How does a small protein cover an oily patch with charges all around it? That is the problem posed by this site on a cytosolic protein from Fimbriimonas ginsengisoli, where leucines, valines and phenylalanines lie among arginines and glutamates. Burying the first group is generally favorable, while burying the second without partners is costly.

Here is the target: MSISENVLWTLIRKEALGFGFKRQVPVGNYWLDFYCPEAKLCIEVDGEQHLLRADRDVRRDQALLEMGIKTIRVPSLDLFERTSAKVSAHLESITRECEQRSRRLRHEKRFGGER

Here is our starting minibinder, 72 residues long: MLSPEELRALIARLFARVQREEGYLLSPEENRAAINIFQPVFERRGKRFGKPPTEEEKVEFMRLVLGLYKAQ

Predicted structure:
């Protein structure tokens, strides 16, 4: 696990954000950095090489979305910097997404998930 | 039940104590950034679990985050 991945794991493990995450989760042909089952949310820590693989990453993210899994990508450089306004912004974005998606998924189970 | 302002003040005092105990003081900018991490984390845990985290739980998390700054 990279240094940036370890930083993010320290901040989200043990339900620190109110949601449980698993590390290095296999789904189909993909290996997810972090995955929240309750929200069906994947978090990927992207190195600088992400810019060189944008098309491939778009296709990966879309394939996961077709399986019901949304992806948030966090640049690894945002996790290295000690001035952490970006870190707290990413944690808030992750939390909001988890809250919104978990509510939607619970609603679908009660009222719309038969199809 | 603390207001967001009261919680932030509590967090600032507690984290200053943690920094003194660990012997590692953050710059004012780093300190603000860490508090911005702590506040929503502690609010969310309280909301999800129906009670705020204990002081010991807050200190444990604060030490982990302080450790990230020390490792840089």
């Amino acid at each position: 696990m990279s240094i940036s991945e370890n930083v993010l794991w320290t901040l989200i493990r043990k339900e620190a954000l109110g949601f449980g995450f698993k590390r290095q989760v296999p789904v189909g042909n993909y290996w997810l950095d972090f995955y929240c089952p309750e929200a069906k949310l994947c978090i990927e820590v992207d190195g600088e090489q992400h810019l060189l693989r944008a098309d491939r990453d778009v296709r990966r993210d879309q394939a996961l979305l077709e399986m019901g899994i949304k992806t948030i990508r966090v640049p690894s450089l945002d996790l290295f910097e000690r001035t952490s306004a970006k870190v707290s912004a990413h944690l808030e974005s992750i939390t909001r997404e988890c809250e919104q998606r978990s509510r939607r998924l619970r609603h679908e189970k009660r009222f719309g998930g038969e199809r | 039940m603390l207001s967001p302002e009261e919680l932030r003040a509590l967090i600032a005092r507690l984290f200053a104590r943690v920094q003194r105990e660990e012997g590692y003081l953050l710059s004012p900018e780093e300190n603000r950034a860490a508090i911005n991490i702590f506040q929503p984390v502690f609010e969310r845990r309280g909301k999800r679990f129906g009670k705020p985290p204990t002081e010991e739980e807050k200190v444990e998390f604060m030490r982990l985050v302080l450790g990230l700054y020390k490792a840089q």

Every structure and verdict here comes from computation, and none from measurement. Each step makes one or more replacements in the best design so far, which I call the reference. Replaced residues always belong to the binder.

We begin with A33->I + V65->L, in helices 2 and 3. The starting design has no reliable placement on the target, so neither residue has contacts to describe. The way I see it, the pair is a predicted loss for binding. The variant cannot be placed reliably either, which leaves the loss unexplained, and we keep the start.

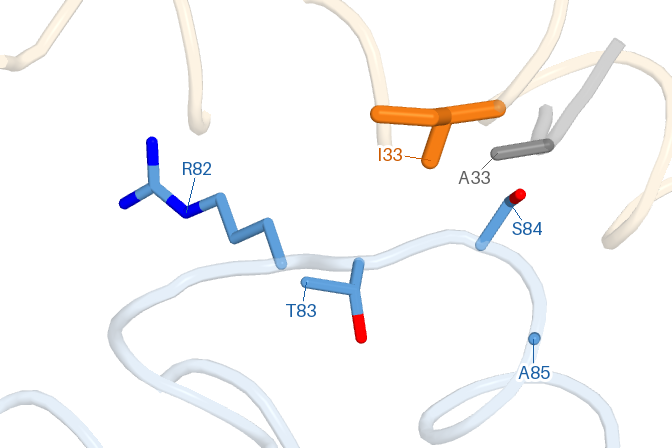
A33->I is shown with the old side chain in gray, the new one in orange, and target residues R82, T83, S84 and A85 in blue. These views use one predicted model apiece and draw its polar contacts as dashes; the text counts only contacts that most of the models share.

Next comes I37->Q + L68->H, again in helices 2 and 3 and without known contacts. Note that this pair is expected to weaken the complex. No trustworthy pose emerges. Giving up two hydrophobic side chains may be the cost, but that is a guess, and the start stays.

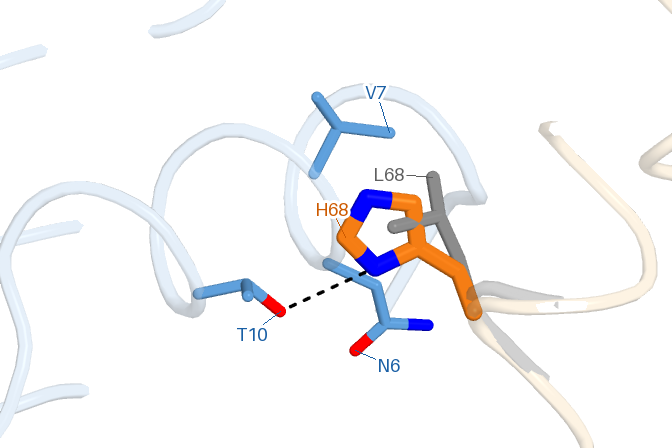
L68->H appears near target N6, V7 and T10, with the old binder laid onto the new pose.

Now take L68->I alone, in helix 3 of the same unplaced binder. Introduce it and what you get is a large improvement in predicted binding. The binder settles into a defined pose, with I68 against target V7, T10 and L11. Isoleucine branches closer to the backbone than leucine, and that shape presumably fits this helical surface better. This becomes the reference.

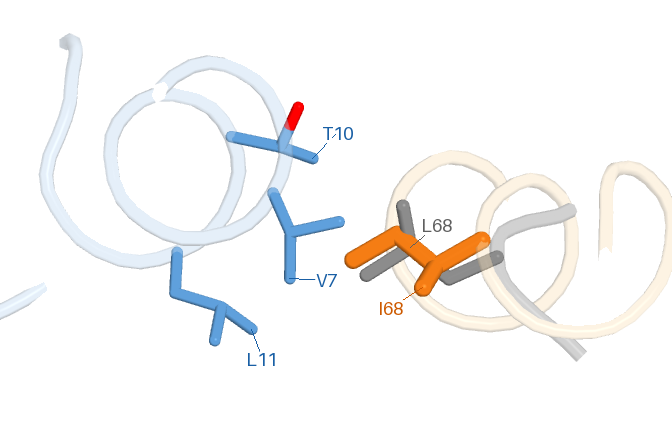
L68->I is shown with target V7, T10 and L11.

E29->D shortens a helix 2 residue that rests on target T83. The complex bearing it is likely, by prediction, no different from the reference. D29 still meets T83, so the acid's length seems to matter little. We keep E29.

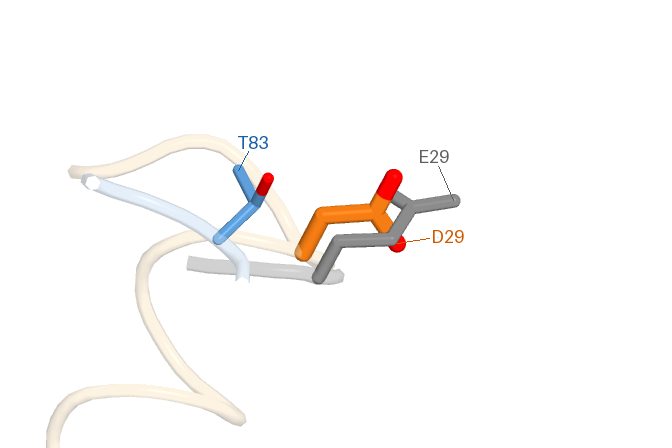
E29->D appears beside target T83.

F61->L changes a helix 3 residue lying against target L11 and A16. Our model estimates that it greatly diminishes binding. The pose becomes uncertain, perhaps because leucine cannot fill the space the ring occupies. F61 stays.

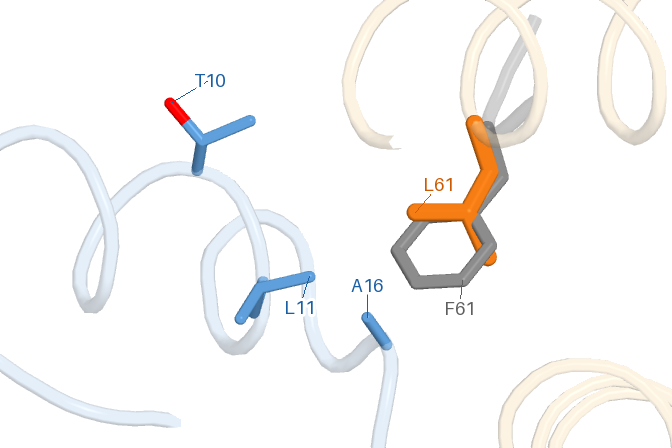
F61->L is drawn with target T10, L11 and A16.

Consider R45->M + Y69->D. In helix 2, R45 touches target A16; in helix 3, Y69 leans on target R82 and forms backbone-mediated hydrogen bonds with it. As I read the prediction, this is a large loss for binding. No dependable pose remains, and we keep neither replacement. Losing the tyrosine ring is a plausible cause, though the two effects cannot be separated.

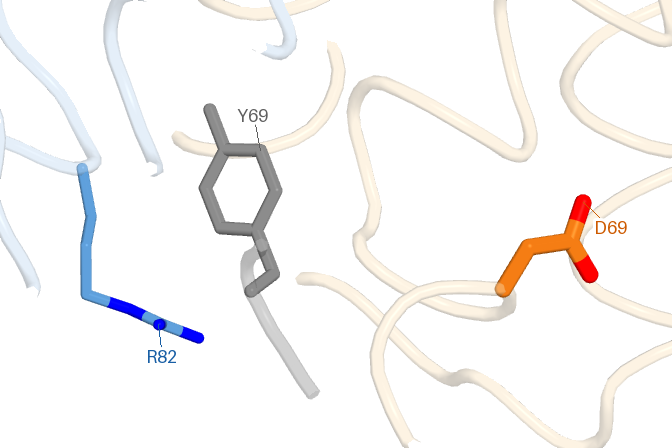
Y69->D appears by target R82, with the variant laid onto the earlier design's pose.

E29->R + N36->F alters helix 2, where E29 meets target T83 and N36 grazes target S88. Note that the pair is expected to weaken the complex greatly. The binder loses its defined placement, for which either the charge reversal or the added bulk could be responsible. The reference stands.

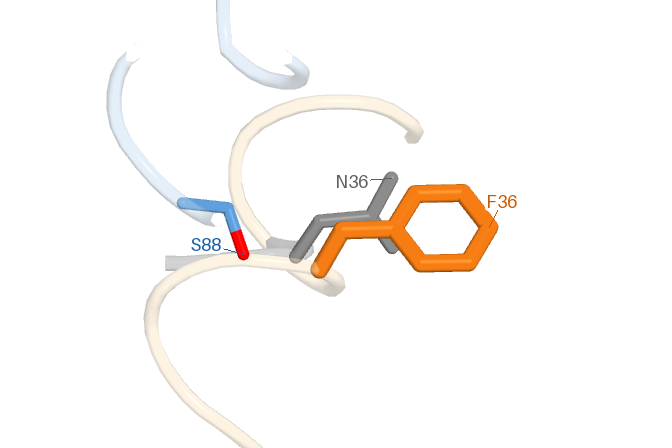
N36->F is shown beside target S88.

E29->R + Q72->L combines that reversal near target T83 with a change at the binder's tail, where Q72 touches target F80 and hydrogen-bonds to target R82. Introduce both and you get a steep decline in computed binding, with no reliable pose. Suspicion falls on the shared arginine, although neither step isolates it. We discard both.

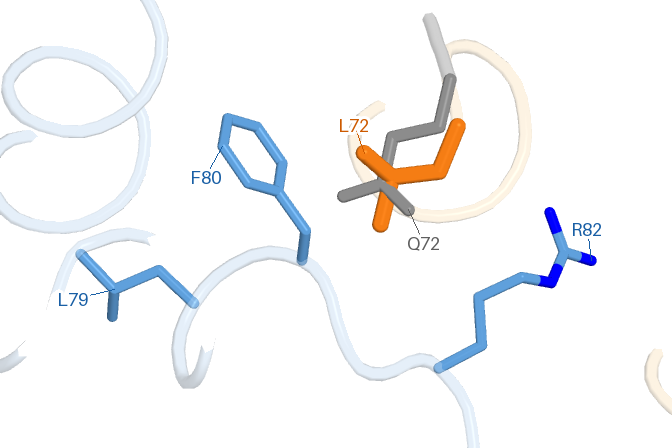
Q72->L is drawn with target L79, F80 and R82.

Q72->F changes only that terminal glutamine, the neighbor of target F80 and R82. The modelled complex is likely about as tight as the reference. F72 contacts target V7, F80 and R82, and binder L64 settles against target T10. The added packing may simply offset the lost hydrogen bond, and we do not adopt it.

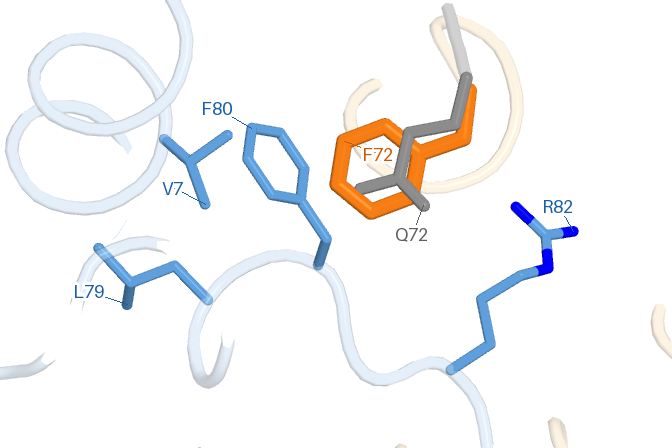
Q72->F appears with target V7, L79, F80 and R82.

In helix 3, L64->I + I68->L swaps two isomers. L64 brushes target T10 and R13, while I68 sits on target V7, T10 and L11. Our model estimates that the swap sharply diminishes binding. The pose is undefined again, as in the start, which also has L68. That points to position 68, though I64 may contribute. The reference holds.

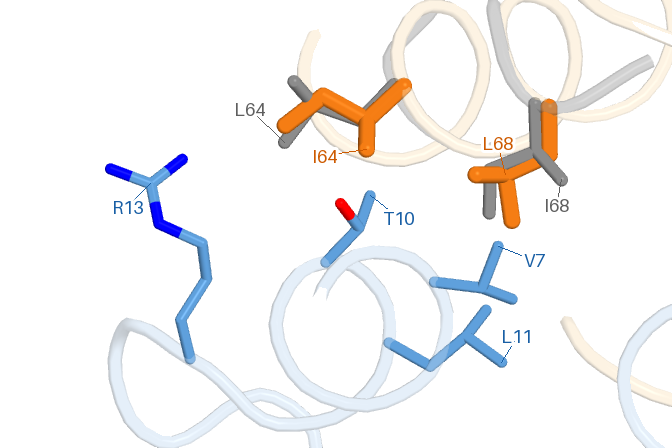
L64->I + I68->L is shown near target V7, T10, L11 and R13, with the variant laid onto the earlier design's pose.

E29->K returns to the helix 2 contact with target T83. The way I see it, this is a heavy predicted loss for binding, and no clear pose survives. Aspartate is tolerated here, whereas lysine and both arginine variants fare badly, so I infer that positive charge is unwelcome, perhaps because target R82 is nearby. We retain E29.

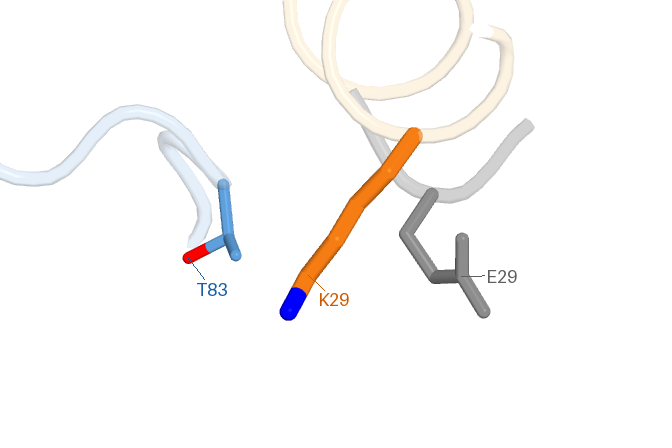
E29->K is drawn beside target T83.

Now V41->I + A71->L. In helix 2, V41 only skims target A16 and L17; in helix 3, A71 has no consistent target contact. Note that the pair is expected to strengthen the complex greatly. I41 now presses on A16 and L17, while L71 finds no steady partner. Elsewhere, binder R44 loses its salt bridge to target E99, binder F49 leaves target G18, and binder R48 escapes the like charge of target R106. Fuller packing at 41 is an attractive explanation, but the credit belongs to the pair, and both enter the reference.

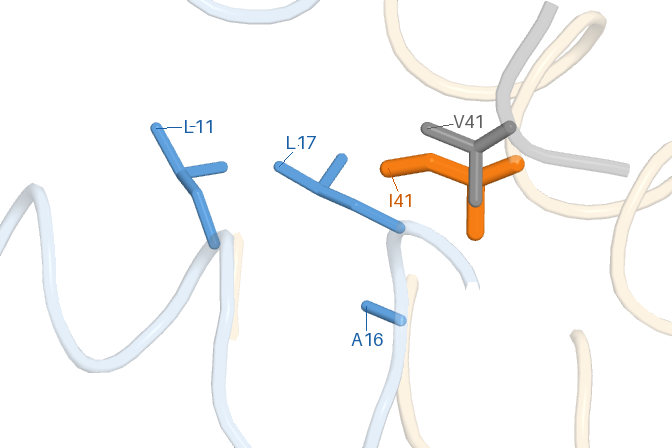
V41->I appears with target L11, A16 and L17.

Y24->E replaces a loop tyrosine that hydrogen-bonds to target R82. Introduce it and what you get is a large decline in predicted binding. The placement becomes unreliable. An acid might seem a natural partner for arginine, but the tyrosine's reach or bulk probably matters more. Y24 stays.

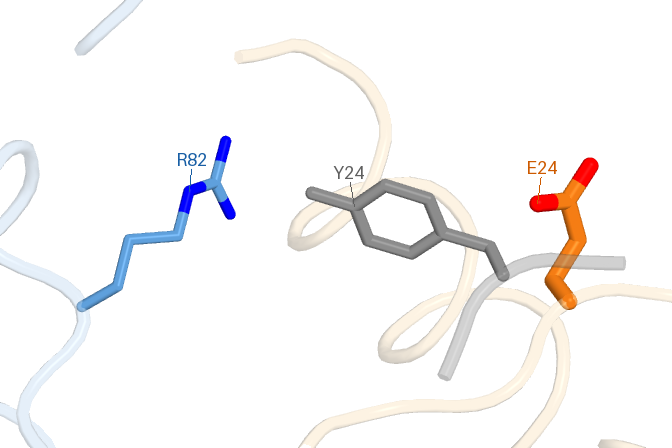
Y24->E is shown beside target R82.

In L64->M + Q72->I, the helix 3 leucine lightly touches target T10 and R13, and the terminal glutamine currently rests on target F80. The modelled complex bearing the pair is likely tighter than the reference. The new residues keep those same contacts, but binder I37 gains packing with target L91, binder I68 with target L11, and binder Y69 gains a backbone hydrogen bond to target R82. The whole interface may be seating better. We carry both forward.

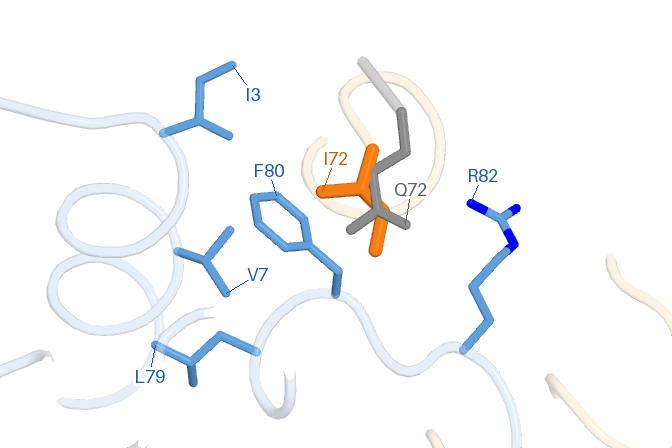
Q72->I is drawn with target I3, V7, L79, F80 and R82.

M62->L changes a helix 3 residue with no lasting target contact. Our model estimates that it diminishes binding. L62 makes no steady contact either, yet binder I37, P40 and I41 lose their packing with target L91, E92 and L17, respectively, while binder R48 gains a salt bridge to target E38. I suspect an indirect shift in how the binder's helices fit together. M62 stays.

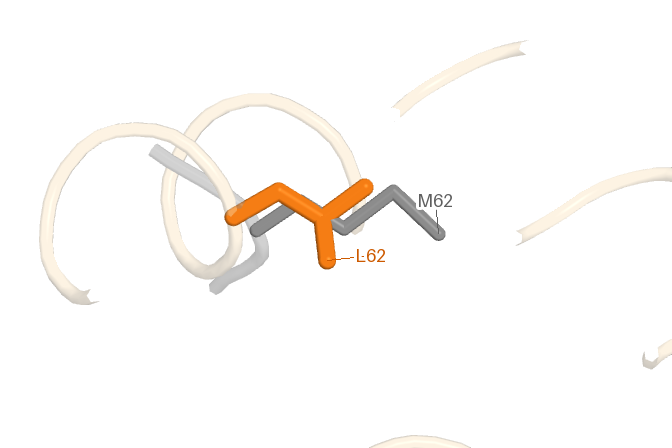
M62->L is shown with no target residue close enough to draw.

I11->T lies in helix 1, also without a steady target partner. As I read the prediction, it is a non-event for binding. T11 likewise stays out of the interface, which probably explains the indifference. We keep I11.

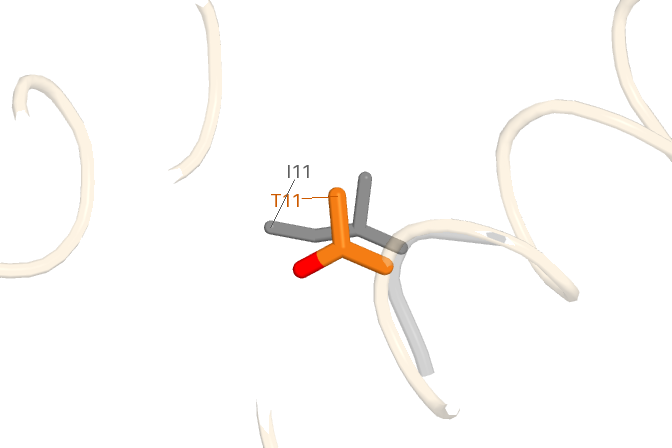
I11->T appears with no target residue within drawing range.

I41->V + I72->Q restores two original residues, where I41 in helix 2 meets target L17 and terminal I72 meets target F80. Note that this is expected to weaken the complex greatly. V41 merely grazes target A16 and L17, while Q72 touches F80 and hydrogen-bonds to target R82. Among other shifts, binder I37 and L71 lose target L91 and I3, and binder R48 again approaches target R106. At least one of the isoleucines evidently matters, so we keep both.

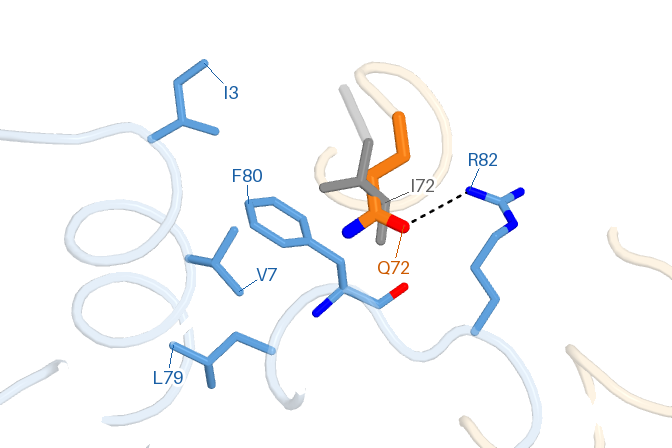
I72->Q is shown with target I3, V7, L79, F80 and R82.

The best design overall therefore carries V41->I + L64->M + L68->I + A71->L + Q72->I, and it is predicted to bind far better than the start, in a well-defined pose.

Here is its sequence: MLSPEELRALIARLFARVQREEGYLLSPEENRAAINIFQPIFERRGKRFGKPPTEEEKVEFMRMVLGIYKLI

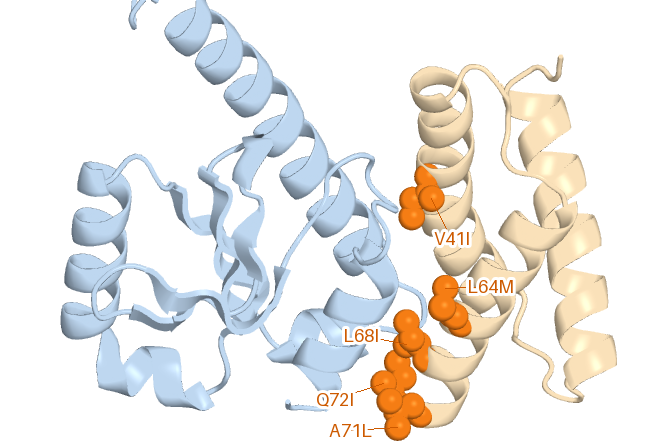
The whole final complex is shown with the target in pale blue, the binder in pale orange, and side chains that differ from the start as orange spheres.

So what does this target want? The predictions favor closely fitted hydrophobic side chains. Binder I68, on target V7, T10 and L11, is the clearest case, followed by aromatic F61 on target L11. Binder I41 on target L17, I72 on target F80 and L71 on target I3 extend that surface, though their benefits appear only in combinations, and binder I37 covers target V87, S88 and L91.

Around this patch, the predictions favor surrounding target R82 with binder Y24, Y69 and acidic E30, and keeping an acid at binder position 29 beside target T83. In the final model, binder R44 also pairs with target E92 and E99, and binder R48 with target E15.

Within the binder, they argue against positive charge at 29, glutamate at 24, and leucine at 61, 62 or 68. For this target, even exchanging one oily side chain for another can make or break the predicted interface.